The target was a copper homeostasis protein from Gallibacterium, or possibly one domain of it, with the sequence MKKLNYLFALLAAGTLIGCQQTTTATDNHAAVVGQYQGTLPCADCEGIKTSLSLNEDKSFNLTSEYLGKKDATFTENGIYTIANQVITLNTPASGEKSYYKITPKGLAVSDEQGTINSGENAADYILQKQ

The starting design was a helical minibinder of 85 residues: VRRSRRYRRFLRRFRRLRRRFRKPKKFDPFMFFLAYRKLKKYGYDENKSAEENFEIMFDNYGSRMSDQQLYKYIRFKYLVELYLQ

Predicted starting complex, target first:
Amino acid sequence: MKKLNYLFALLAAGTLIGCQQTTTATDNHAAVVGQYQGTLPCADCEGIKTSLSLNEDKSFNLTSEYLGKKDATFTENGIYTIANQVITLNTPASGEKSYYKITPKGLAVSDEQGTINSGENAADYILQKQ
Amino acid sequence: VRRSRRYRRFLRRFRRLRRRFRKPKKFDPFMFFLAYRKLKKYGYDENKSAEENFEIMFDNYGSRMSDQQLYKYIRFKYLVELYLQ
């Protein structure tokens, strides 16, 4: 009886697991539309002044200025998608992808699995929403 | 010399952009991690020569790369090579 009651109590509460599926990507999409800025670390320059626009039509614009270098400003355009709290920027011309994890502090530079800088300099890798 | 006009044009773009890149002096483990994963997607193989890796990059992606993407490749390549030396 004690063992059976223990198991039944856990199974009866399992209906809450179904509610996890009600969170939609549409809500996350609307929440991320906007403009983001930060100066990312640069090993060969003074920093990368980065501006990212995530547009409502799922297009993006990314501008990267390598500080301390002349003629080192670059712009990328393409389509973004969102999955598992990771934004993927797709550049159609080459199929290149870049990744940003959605965090409470902004968009953190990440790999495709959402691995971010977790060290003392983690804040340096954040693009803040404007 | 079997290289196409497209390959030779890409090589000229690479050399032009490479001249603007300064080799980094400082190691950053997170930047290495990201750079290494990116290079592997371009087919980078640390067991191959620099010439072989350049040909692999061209064959897989180079004709489609913008100057911006090529500059990032040059930068990532030097970050990874700095760690592996």

The site combined strands and loops with the helical residue Y125. On the target, V109, I116, N117 and Y125 formed a partly nonpolar patch, Y66 and F74 offered aromatic surface, and D44, E76, E96 and D111 supplied negative charge. The binder approached mainly through helices 1, 2 and 4 and the loop after helix 1. All structures and effects described here were predicted by a model, and none was checked by experiment.

The first mutant combined F to L at position 30, F to K at position 33 and Y to I at position 71, and was expected to be a weaker binder than the starting design. In helix 2, L30 kept the target's V109 and I116 but lost N117 and Y125, while K33 traded packing against target D111 for a salt bridge. In helix 4, I71 retained target F74 but not Y66. The binder also shifted. Lost aromatic surface may have mattered, but no swap could be blamed individually.

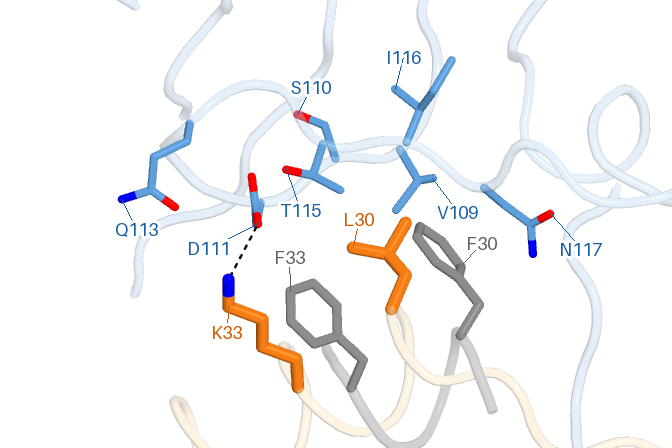
The swaps at binder positions 30 and 33 near target V109, D111 and I116, with old side chains gray, new ones orange and target residues blue. Dashes in these pictures mark polar contacts in a single prediction; the text counts only contacts that most of the models share.

Swapping P to V at position 24, Q to D at position 69 and K to I at position 77 gave a mutant that was superior by the score. The loop residue V24 lay against target A43 and D44, as proline had, and position 77 made no lasting contact before or after. In helix 4, D69 gave up hydrogen bonds to target S94 and E96 and brought negative charge near E76 and E96, which would normally be unfavorable. These contacts did not explain the gain, although the binder moved and its R13 found the backbone of target D71. All three swaps were carried forward as the current lead.

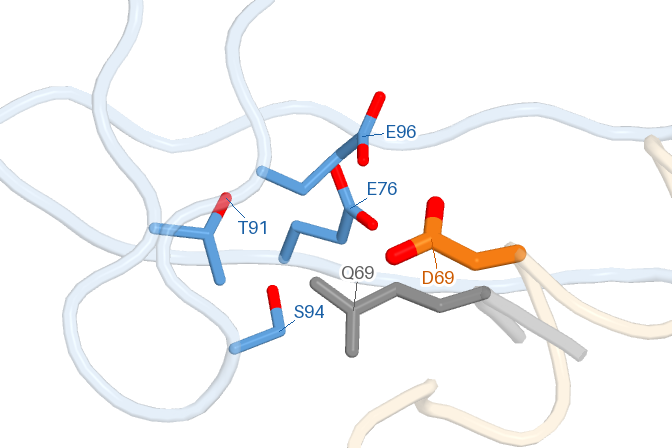
Q to D at binder position 69, near target E76, S94 and E96.

With F to W at position 30, M to L at position 31 and K to W at position 72, binding became far less likely, by the model. The larger W30 lost target V109, and L31 only grazed the target where methionine had rested on P41 and A43. Position 72 remained marginal to the interface. Added bulk seemed to have brought no better fit.

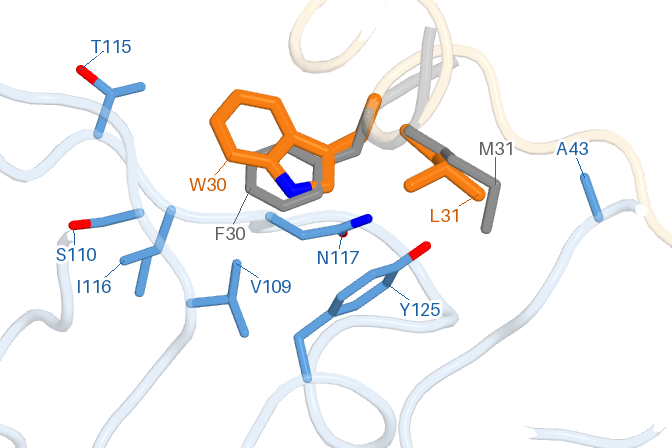
The swaps at binder positions 30 and 31, near target A43, V109, I116 and Y125.

A single swap in helix 3, R to Q at position 64, left the score essentially unchanged. Both side chains merely brushed the target around S94, suggesting that the charge did little there. The current lead was kept.

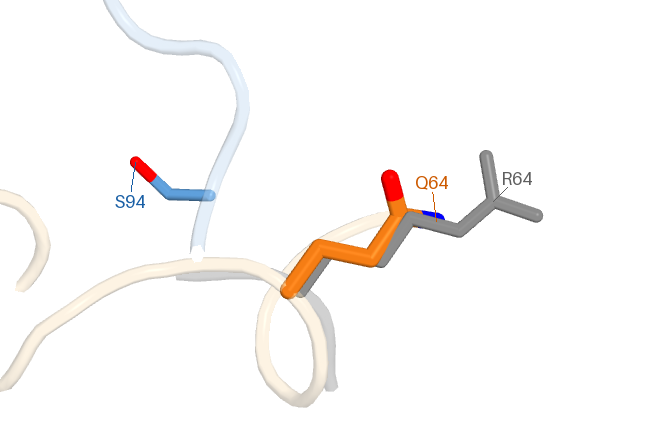
R to Q at binder position 64, beside target S94.

The next mutant carried F to M at position 30, S to R at position 66 and R to H at position 75, and was far inferior by the score. The model could not place it reliably, so no new contacts could be read. It lacked both the F30 ring and the salt bridge from R75 to target D44, and either loss might have contributed.

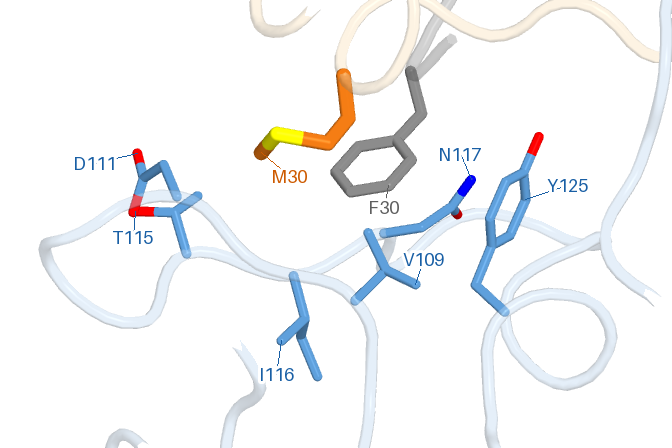
F to M at binder position 30, with target V109, I116, N117 and Y125.

V to I at position 24, Y to N at position 42 and R to K at position 75 together yielded what was expected to be a weaker binder. I24 lost target A43, and the shorter N42 dropped the hydrogen bond to target E96. K75 preserved the salt bridge to target D44 but no longer lay against Y66, perhaps because lysine lacks arginine's flat guanidinium group.

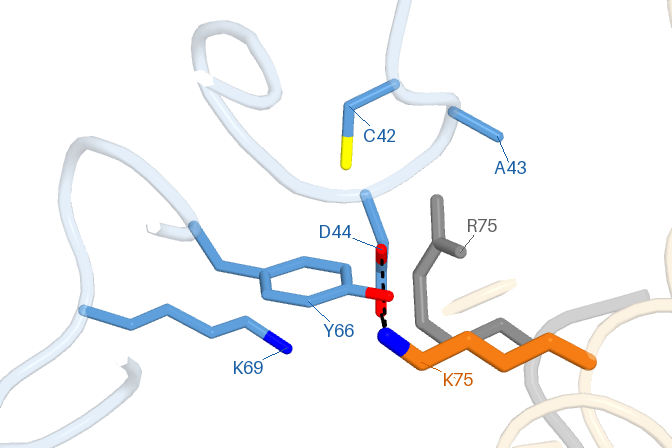
R to K at binder position 75, near target D44, Y66 and K69.

On its own, F to V at position 30 made the binder far less likely to bind, by the model. No dependable placement emerged. Phenylalanine had spanned target V109, I116, N117 and Y125, and a small branched side chain presumably could not cover that patch. This mutant isolated position 30 and indicated that hydrophobicity alone was insufficient.

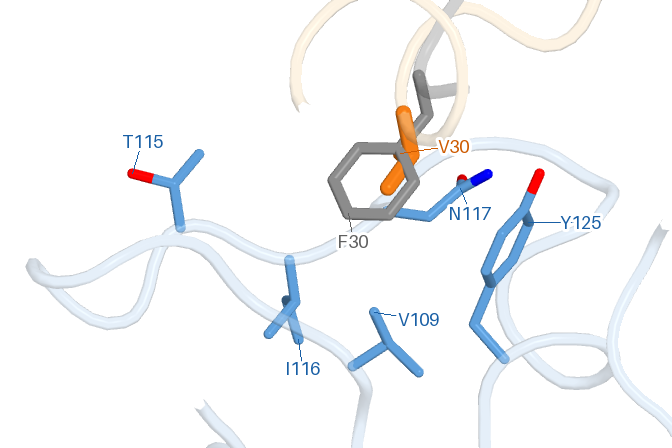
F to V at binder position 30, laid onto the earlier pose, with target V109, I116, N117 and Y125.

A mutant with F to S at position 30, R to S at position 64 and Y to N at position 73 was expected to be a much weaker binder. S30 formed a hydrogen bond to target N117 in place of the ring's broad packing. S64 made a backbone hydrogen bond with target G95, and N73 kept tyrosine's bond to target E96 without its packing. These polar contacts apparently could not make up for the lost surface.

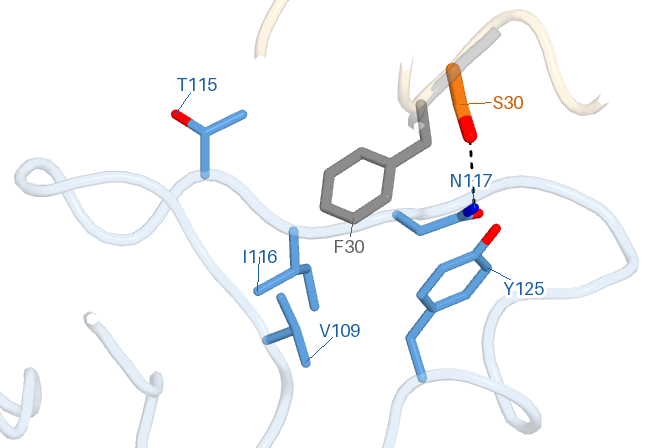
F to S at binder position 30, near target V109, I116 and N117.

K to P at position 41 proved inferior by the score. The lysine's salt bridge to target E112 disappeared, as did the neighboring hydrogen bond from Y42 to target E96. Proline cannot donate a backbone hydrogen bond and may also have distorted this part of helix 2.

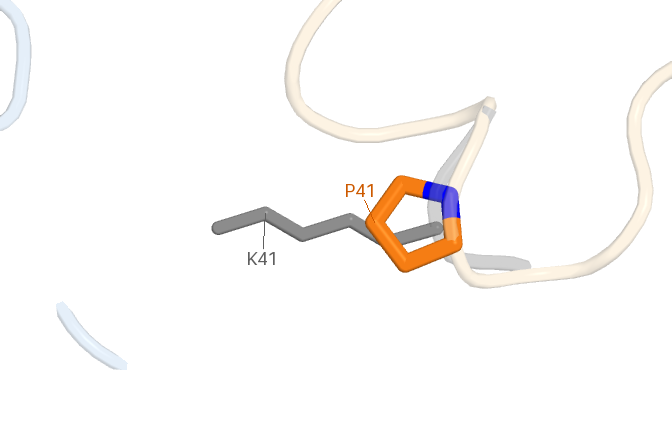
K to P at binder position 41, with the old binder laid onto the new pose and no target residue close enough to draw.

After S to T at position 66, the binder was about as likely to bind as before, by the model. This loop residue went from skimming target E76 to skimming A93 and S94, so the extra methyl group probably had little to pack against. Serine was retained.

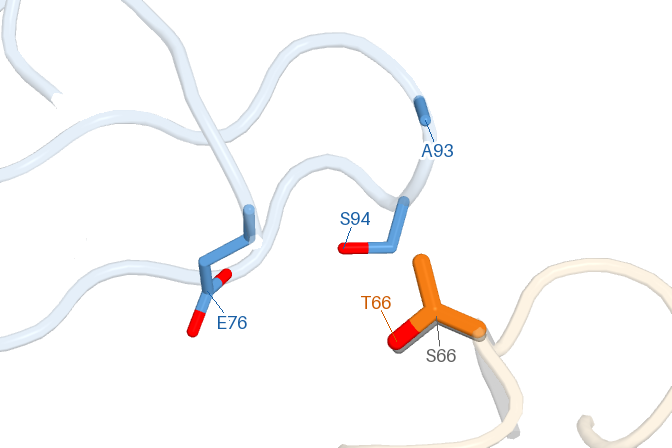
S to T at binder position 66, near target E76, A93 and S94.

The mutant with M to Q at position 31 was expected to be a stronger binder. Methionine had rested on target P41 and A43, whereas glutamine lay against Y125 and hydrogen-bonded to it. An amide on a side chain of similar length plausibly suited a tyrosine, which offers both a ring and a hydroxyl. The binder's R20 also gained hydrogen bonds to the backbone of target D44 and G68. This mutant became the current lead.

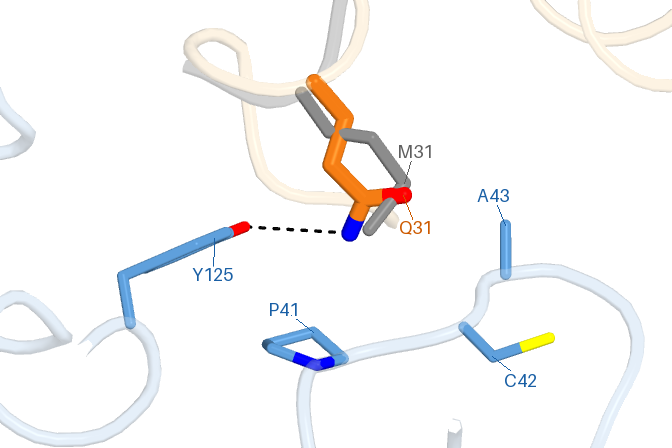
M to Q at binder position 31, with target P41, A43 and Y125.

D to I at position 28, in the loop before helix 2, was far inferior by the score. Aspartate had hydrogen-bonded to target N117 and Y125. Isoleucine could do neither and lay against P41, C42 and A43 instead, while the binder's R20 lost its new backbone bonds. Nonpolar packing seemed a poor substitute for these directional contacts.

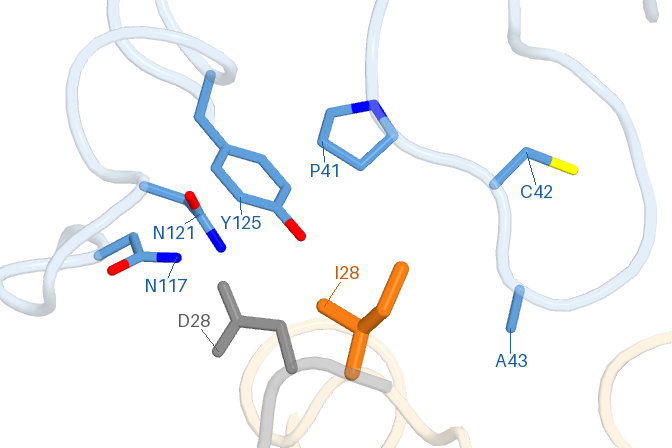
D to I at binder position 28, with target P41, A43, N117 and Y125.

Combining F to I at position 33, Y to K at position 42 and Y to L at position 73 made little difference to the score. I33 lost the ring's contact with target D111 and T115, and L73 let go of target E96, while K42 replaced a hydrogen bond to E96 with a salt bridge. Either the new ion pair offset the losses or those contacts were dispensable. The swaps were not adopted.

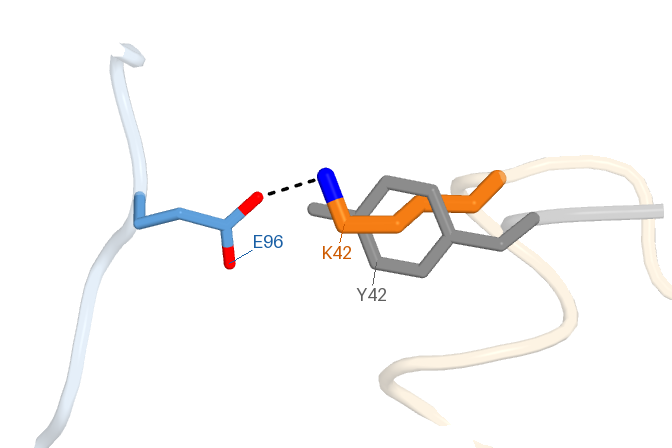
Y to K at binder position 42, beside target E96.

R to Y at position 20, Y to F at position 42 and R to S at position 75 left the binder less likely to bind, by the model. Y20 leaned on target D44 without arginine's backbone hydrogen bonds, F42 lacked the hydroxyl that had bound target E96, and S75 lost both the D44 salt bridge and contact with target Y66. Each swap removed a polar link, so their shares could not be separated.

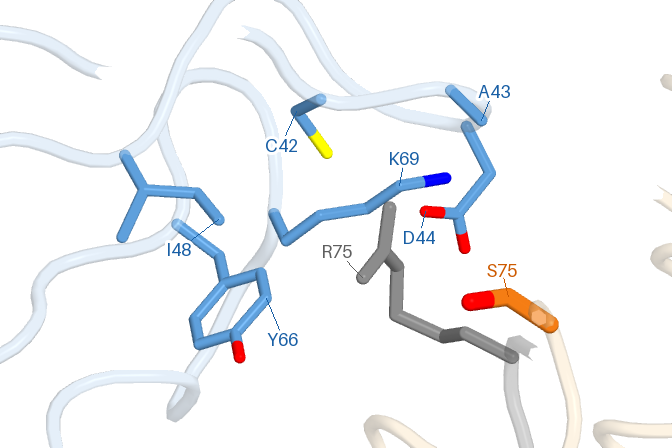
R to S at binder position 75, near target D44, Y66 and K69.

Y to R at position 73 produced what was expected to be a much weaker binder. Arginine formed a salt bridge with target E96 in place of tyrosine's hydrogen bond and packing, but the binder's R13 and R20 lost their bonds to the backbone of target D71 and G68. Since leucine had been tolerated here alongside other swaps, losing tyrosine was an incomplete explanation. The long, charged side chain may have unsettled the wider fit.

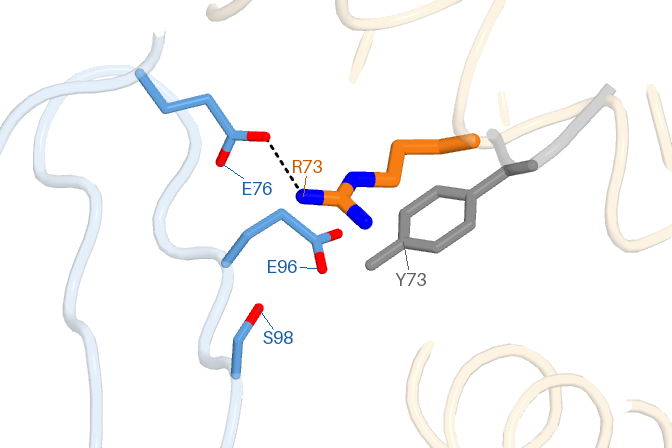
Y to R at binder position 73, near target E76 and E96.

A mutant bearing F to M at position 30, F to N at position 33 and R to E at position 37 was far inferior by the score. M30 kept target V109, I116 and N117 but missed Y125, and N33 and E37 made no lasting contact. Arginine had paired with target D111 and hydrogen-bonded to Q113, so reversing its charge probably compounded the loss of the two rings.

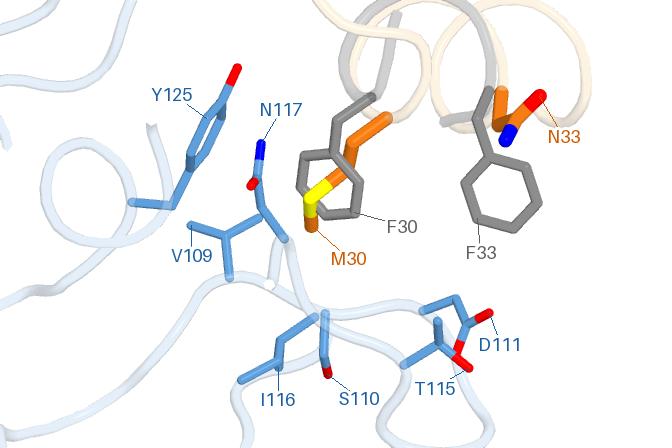
The swaps at binder positions 30 and 33, near target D111, I116 and Y125.

The best design overall carried P to V at position 24, M to Q at position 31, Q to D at position 69 and K to I at position 77. It was far superior to the starting design by the score, and its interface was predicted with confidence. Its sequence was VRRSRRYRRFLRRFRRLRRRFRKVKKFDPFQFFLAYRKLKKYGYDENKSAEENFEIMFDNYGSRMSDQDLYKYIRFIYLVELYLQ

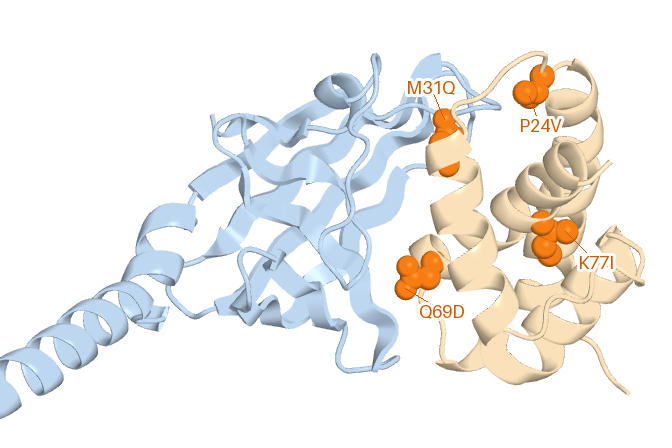
The final complex, with the target pale blue, the binder pale orange and side chains that differ from the start shown as orange spheres.

The predictions favored a binder with phenylalanine at position 30, covering target V109, I116, N117 and Y125; every mutant that replaced it fared worse. Beside it they favored hydrogen-bonding side chains, with D28 engaging target N117 and Y125 and Q31 engaging Y125. Evidence was less direct for the binder's R37 against target D111, R75 against D44 and Y66, R20 against the target backbone, and Y71 against Y66 and F74, because these were only swapped in combination. Target E96 appeared to suit a hydrogen-bond donor or positive charge at binder position 42, while positions 64 and 66 tolerated modest polar swaps. The predictions argued against a smaller side chain at position 30, isoleucine at 28, proline at 41 and arginine at 73, where even a new salt bridge accompanied a large predicted loss.